A binder at this site on a bacterial DNA repair protein faced a mixed chemical problem. Strands and adjoining loops presented backbone groups, small hydrophobic side chains and aromatic rings, while the helical part set a tyrosine and a methionine among several aspartates. The binder, a 120-residue nanobody, had to cover the nonpolar surface while accommodating the charged and polar groups around it.

Target sequence: MKNILQYKGYAGNVQFDPDDMIFYGRVMGMKKAHIAYEGKTVDDLVKDFRDAIDDYLNMCAEDGIEPEKPFKGTFNLRLDPELHKRLVVNAADQGMTLNAFVKGILEKSTAEGHRAG

Starting nanobody: EVQLVESGGGLVKPGGSLRLSCAASGFTSSIRAMAWFRQAPGKEREFVSAIVTSGHTFYADSVKGRFTISRDNAKNSLYLQMNSLRAEDTAVYYCAADRRSVVTDNMEYWGQGTLVTVSS

All structures and binding outcomes described here were predicted computationally, and none was measured. Residues are numbered sequentially along each chain, without an antibody numbering scheme. Each design was made from, and compared with, the best one up to that point, called the template.

In the starting complex, the nanobody's CDR3 paired its backbone with target H34 and A36 and reached across to the helical residues. CDR2 lay against target Y24, R26, H34, A36 and E38. Framework residue F47 also rested on target H34, and CDR1 supplied a salt bridge to target D48.

Grafting V102W onto the starting nanobody left its predicted grip on the target about the same. This CDR3 valine sat against target I35 and Y56, and tryptophan kept those partners while extending to target M59. Binder R100 and T104 lost their own contacts with that methionine, amid other small rearrangements, so the larger ring may have mostly redistributed the packing. The starting design remained the template.

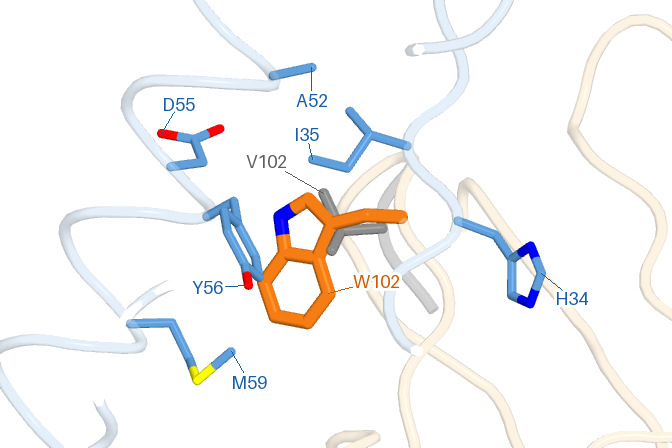
V102W beside target I35, Y56 and M59, with the old side chain in gray, the new one in orange and target residues in blue. In every panel, a dashed line is a polar contact in that particular model; a bond that most other predictions lack is treated as absent in the text.

N106Y was flagged as a possible no-op for predicted affinity. The CDR3 asparagine had made a hydrogen bond to D63 in the target's helical region. The tyrosine could not be placed reliably, which left open whether anything replaced that bond, and the mutation was not kept.

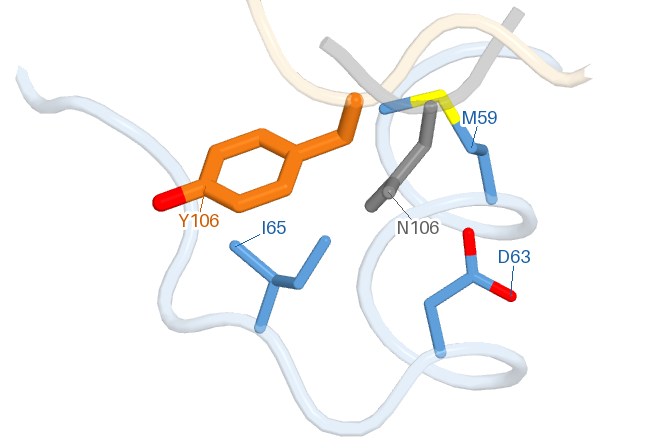
N106Y with target M59, D63 and I65.

For modelled binding, N106E was inconsequential. Glutamate gave up the hydrogen bond to target D63 and brought a negative charge close to that aspartate, but it also leaned against target I65. The added packing may have offset the repulsion, or the position may simply have contributed little. The template kept its asparagine.

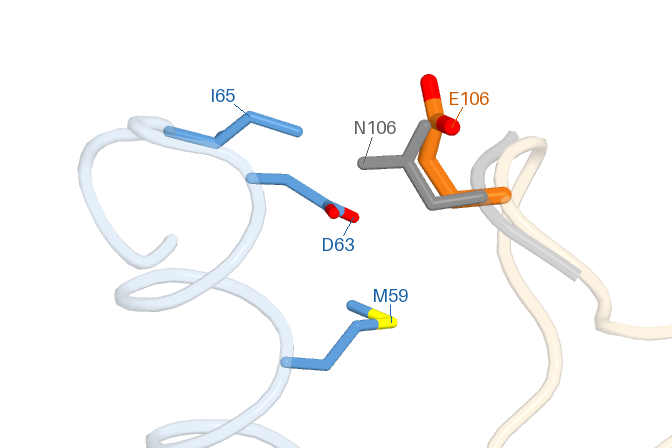
N106E with target M59, D63 and I65.

The S101L variant was expected to bind on par with the template and was not adopted. This CDR3 position made a backbone-to-backbone hydrogen bond with target A36, which did not require the serine side chain and survived the swap. Leucine added contact with target A36 and Y37, while binder V103 and T104 lost their packing against target H34 and M59, respectively. The gains and losses plausibly cancelled.

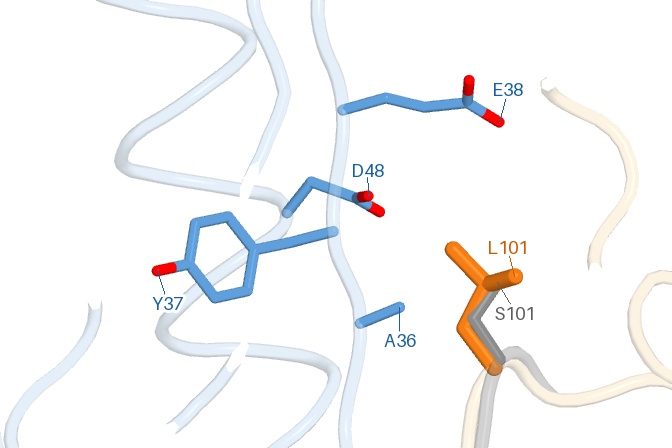
S101L alongside target A36, Y37, E38 and D48.

Variant R32N came out at parity in predicted affinity. The CDR1 arginine had formed the salt bridge to target D48, which a short, neutral asparagine could not reproduce. This suggested that the bridge was dispensable, although the modelled placement of the asparagine was too uncertain to interpret. Arginine stayed in the template.

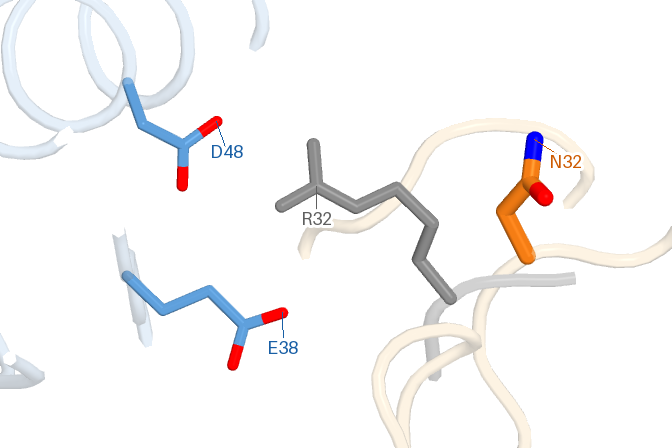
R32N with target E38 and D48.

Introducing T104G into the template loosened its predicted grip, and the mutation was dropped. The CDR3 threonine had nestled against target A33, Y56 and M59, spanning a loop and the helical surface. No dependable geometry emerged for the glycine version. Removing the side chain probably cost that packing and also made the binder's loop more flexible.

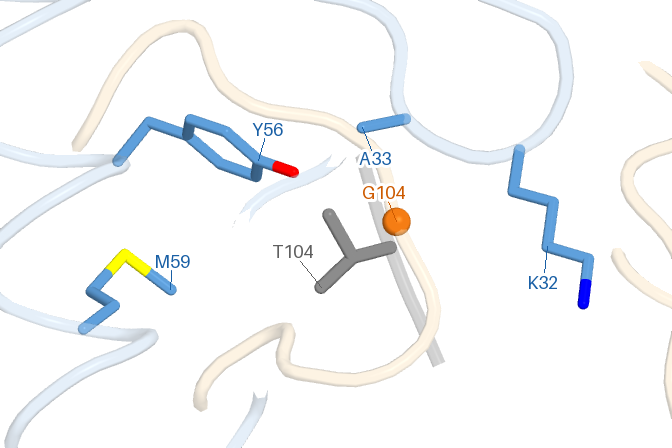
T104G among target K32, A33, Y56 and M59.

N106D registered as making little difference to computed affinity. Aspartate is close to asparagine in shape but lacks the amide that could donate a hydrogen bond to target D63. Its position was not predicted with confidence, so the contacts offered no explanation, but the result again suggested that little depended on this bond. The template was unchanged.

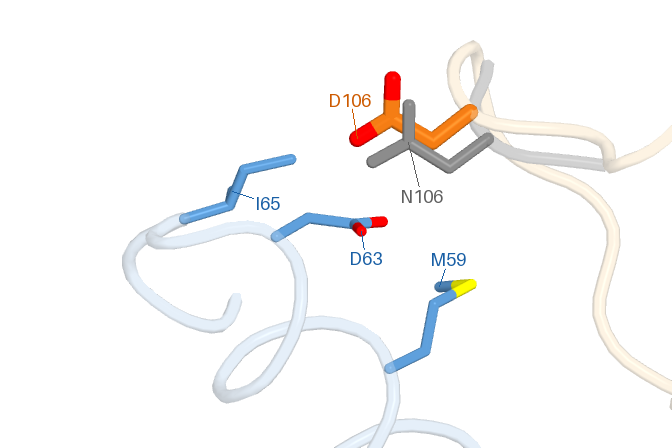
N106D with target M59, D63 and I65.

For predicted binding, R100I was highly beneficial. The CDR3 arginine had lain against target D55 and M59 without forming a salt bridge, and isoleucine retained only the D55 contact. Elsewhere, binder S54 gained a backbone hydrogen bond to target E38, binder S101 gained a hydrogen bond to the backbone of target A36, and binder H56 reached target D17. Binder V103 and T104 lost packing against target H34 and M59, respectively.

Much the same shifts had accompanied V102W without benefit, so they did not explain the size of the gain. One possibility was that a compact, beta-branched residue steadied the extended CDR3 backbone better than a long, flexible arginine. The R100I design became the template.

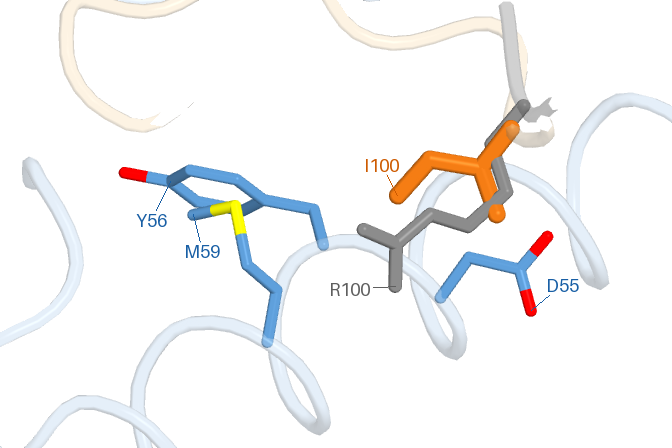
R100I beside target D55, Y56 and M59.

The V103I variant was predicted to bind about as well as this new template. Both residues made the backbone hydrogen bond from CDR3 to target H34, and the longer isoleucine also pressed against that histidine. In CDR2, however, F58 lost contact with target H34, T57 lost its backbone bond to target R26, and S54 lost its packing against target E38. The local gain seemed to be paid for elsewhere, and valine was retained.

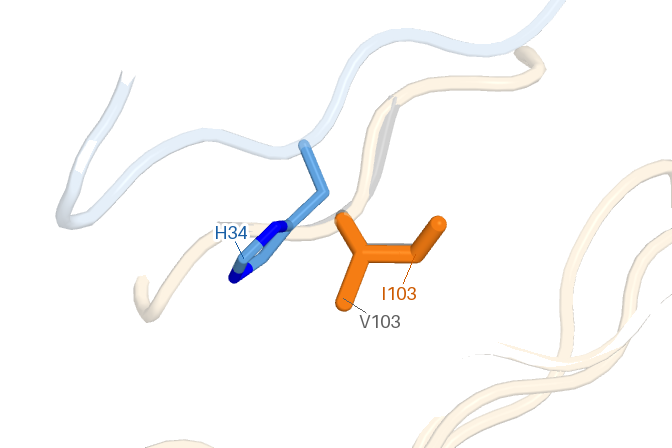
V103I with target H34.

Variant T53G gave a gain in predicted affinity. The CDR2 threonine had hydrogen-bonded to target E38, whereas glycine only grazed it. Binder H56 picked up a hydrogen bond to that glutamate and left target D17, and binder S54 stopped packing against the glutamate. Glycine can adopt backbone angles that are unfavorable for threonine, so it may have let the loop settle more comfortably on the target strands. T53G was carried forward with R100I.

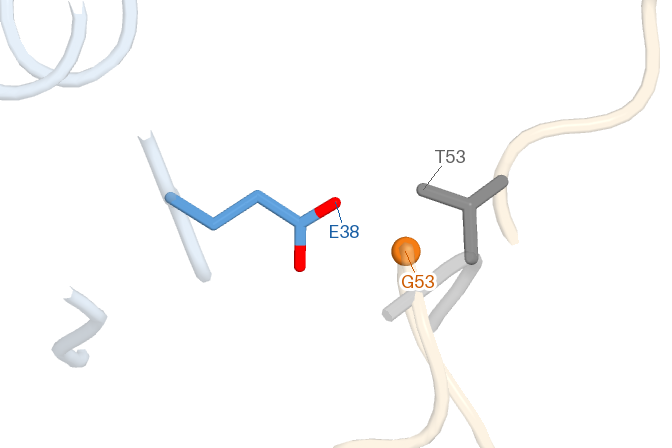
T53G with target E38.

Adding H56V to the template tightened its modelled grip. The CDR2 histidine had rested on target Y24 and bonded to target E38. Valine gave up that bond but contacted both Y24 and A36 of the target, an aromatic ring and a methyl group that plausibly suited a small hydrophobic partner. In CDR3, V103 regained its packing against target H34, while S101 lost its additional hydrogen bond to the target A36 backbone. The template became R100I+T53G+H56V.

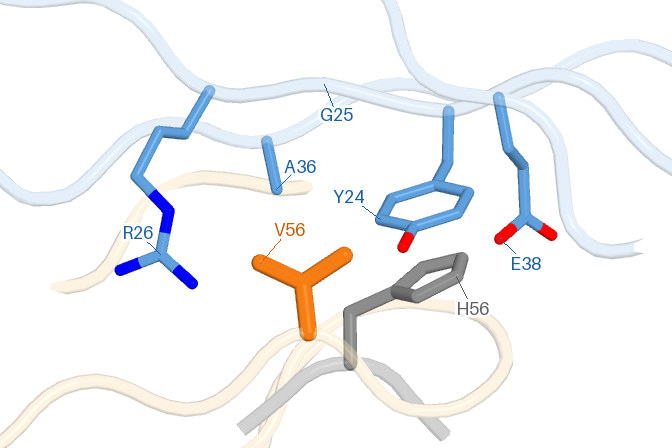
H56V among target Y24, R26, A36 and E38.

F58Q was flagged for a loss of predicted affinity and was set aside. The CDR2 phenylalanine had covered target R26, H34 and A36. Glutamine still touched the arginine and histidine, and even hydrogen-bonded to the latter, but no longer reached the alanine. Binder S101 also recovered its additional bond to target A36. The new polar contacts apparently did not make up for a broad, rigid aromatic face.

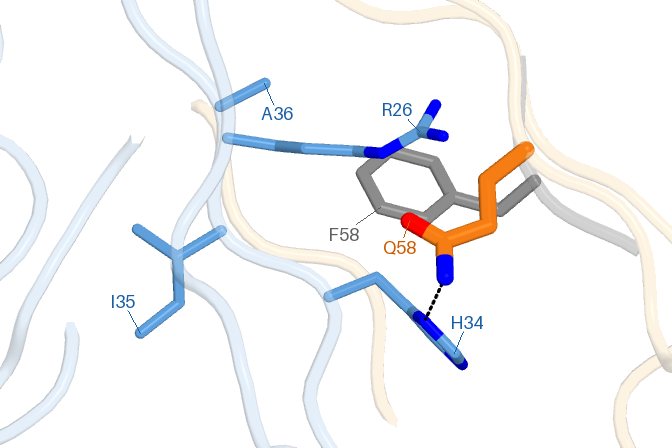
F58Q alongside target R26, H34, I35 and A36.

For computed binding, V103S was severely harmful. The template's valine both paired its backbone with target H34 and packed against that residue, while the serine variant could not be positioned with any certainty. Serine has the same backbone groups, so the likelier cause was the loss of a branched, nonpolar side chain that shielded the pairing and favored an extended conformation. Valine stayed.

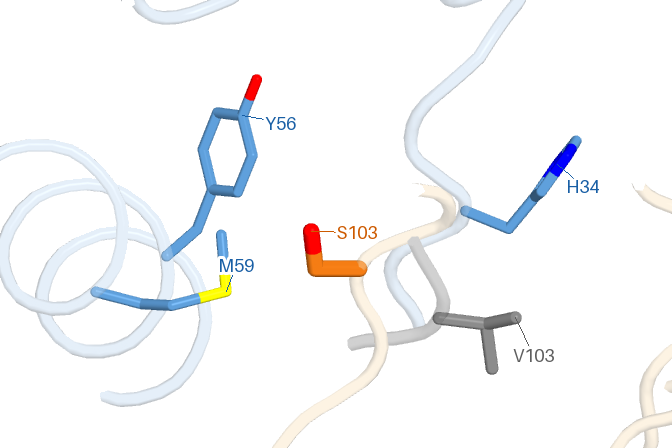
V103S laid onto the template's pose, with target H34, Y56 and M59.

The V103G variant was expected to bind far more weakly than the template and was discarded. Glycine removed the side chain that had rested on target H34, and no trustworthy arrangement was obtained. With isoleucine tolerated earlier and both serine and glycine disfavored, this CDR3 position appeared to need hydrophobic bulk, beta branching or both.

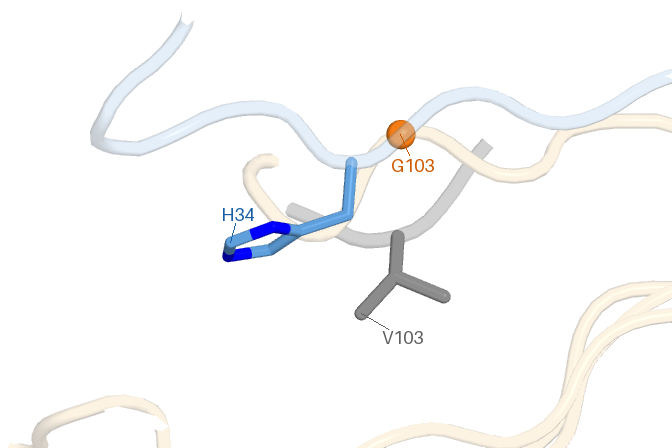
V103G laid onto the template's pose, with target H34.

Variant G53K showed a large loss in predicted affinity. Although target E38 was nearby, the lysine formed no salt bridge and, like glycine, made only glancing contact. Binder S54 gained packing against that glutamate and binder S101 gained a bond to the target A36 backbone, so the contacts did not account for the loss. Strain within CDR2 was a possible cause, and glycine was kept.

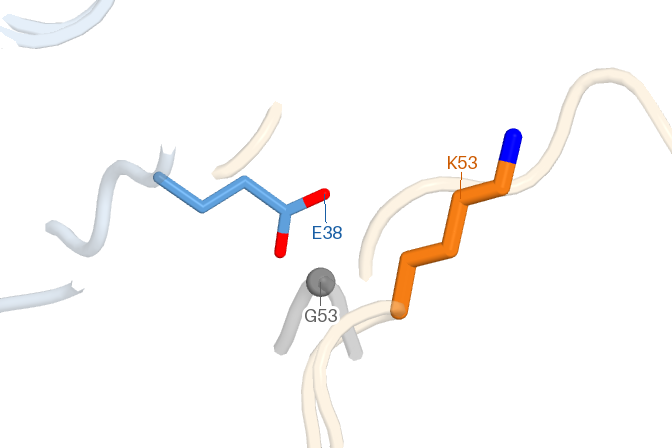
G53K with target E38.

Placing S101W on the template greatly loosened its predicted grip. The backbone bond to target A36 persisted, and the indole added contact with target A36, E38 and D48. Leucine had been tolerated here on the starting template, so the problem was probably more specific than the loss of serine. The much larger ring may have crowded the interface or screened the acidic side chains from water. The mutation was not kept.

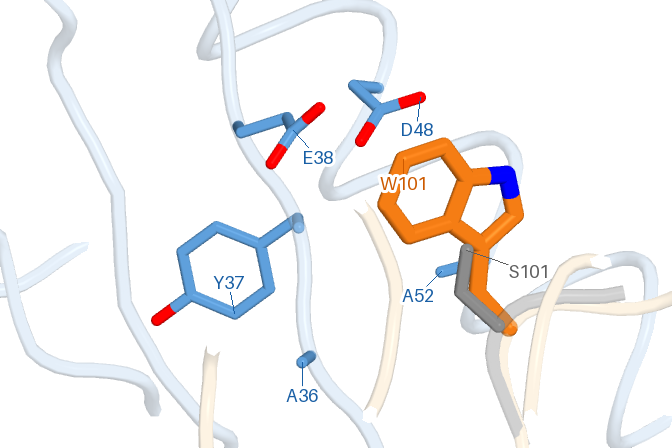
S101W among target A36, Y37, E38, D48 and A52.

G53F drew a flag for a large loss of modelled affinity and was rejected. Like the glycine it replaced, phenylalanine hardly engaged target E38. Binder S54 exchanged a hydrogen bond to that glutamate for simple packing, and binder V103 lost its packing against target H34. The ring seemed to disturb the surrounding interface without finding a surface of its own.

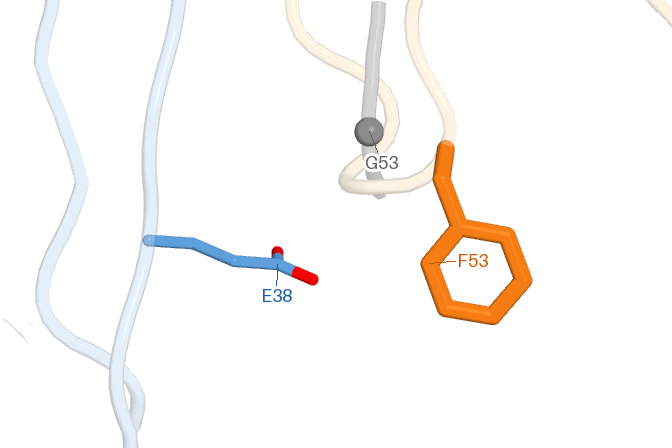
G53F with target E38.

For predicted binding, N106T made little difference. In this template the asparagine bonded to target D63 and lay against target I65, whereas threonine only brushed those residues and target M59. Binder T104 meanwhile regained contact with the methionine. The result matched the tolerance already seen at position 106, and the template stood.

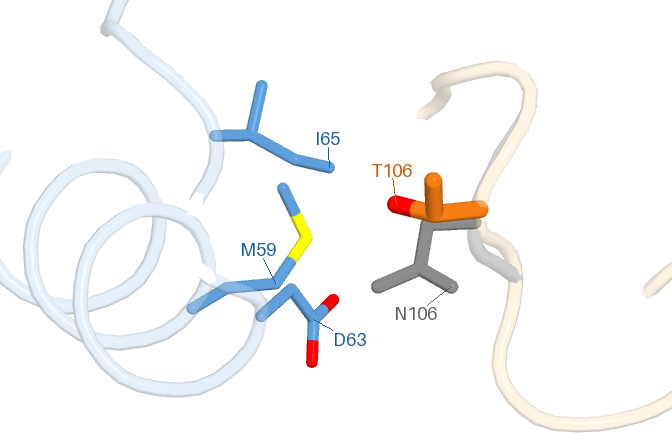
N106T with target M59, D63 and I65.

The G53Y variant was predicted to bind much more weakly than the template and was not adopted. Tyrosine, like glycine, stayed at the fringe of target E38, and no other contact changed to explain the drop. Glycine had outperformed threonine, lysine and both aromatic residues here, which pointed to a constraint on the shape of CDR2 or the room within it.

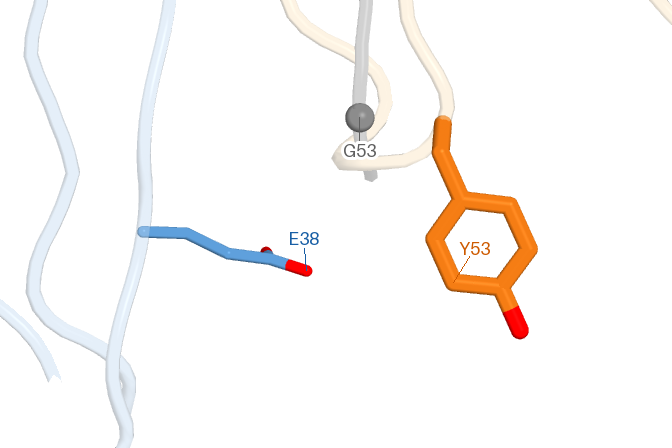
G53Y with target E38.

The best design overall was T53G+H56V+R100I, which had a confidently modelled interface and was predicted to bind far better than the starting nanobody.

Its sequence: EVQLVESGGGLVKPGGSLRLSCAASGFTSSIRAMAWFRQAPGKEREFVSAIVGSGVTFYADSVKGRFTISRDNAKNSLYLQMNSLRAEDTAVYYCAADRISVVTDNMEYWGQGTLVTVSS

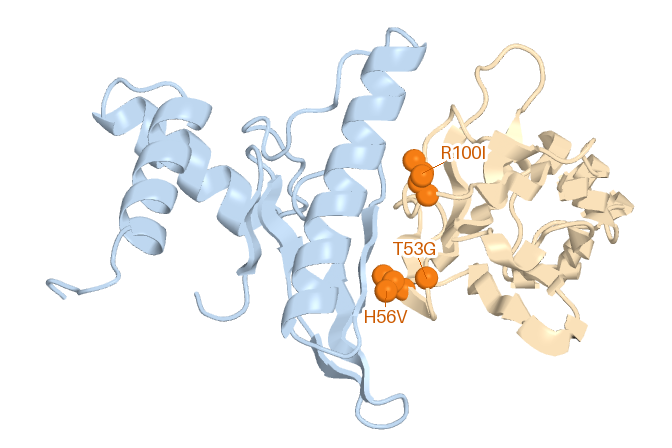
The whole complex, with the target in pale blue, the binder in pale orange and the T53G+H56V+R100I positions as orange spheres.

Taken together, the predictions favored a binder whose CDR3 backbone paired with target A36 and H34 through positions 101 and 103, supported by compact, branched side chains. That meant isoleucine over arginine at binder position 100, valine or isoleucine at 103, and threonine at 104 against target A33 and Y56. Binder position 102 covered target I35 and Y56 about equally well with valine or tryptophan, and position 101 accepted serine or leucine. In CDR2, the predictions favored glycine at 53, a small hydrophobic residue at 56 against target Y24 and A36, and an aromatic ring at 58 over target R26, H34 and A36. Binder S54 and T57 supplied hydrogen bonds to target E38 and R26, and binder F47 and V52 added packing, although none of these was varied.

The changes to avoid, by the same predictions, were large side chains at binder position 53, tryptophan at 101, serine or glycine at 103, glycine at 104 and glutamine in place of the ring at 58. The polar contacts from binder R32 and N106 appeared replaceable. Despite the acidic residues across this site, predicted binding seemed to depend more on backbone fit and close nonpolar packing than on added positive charge.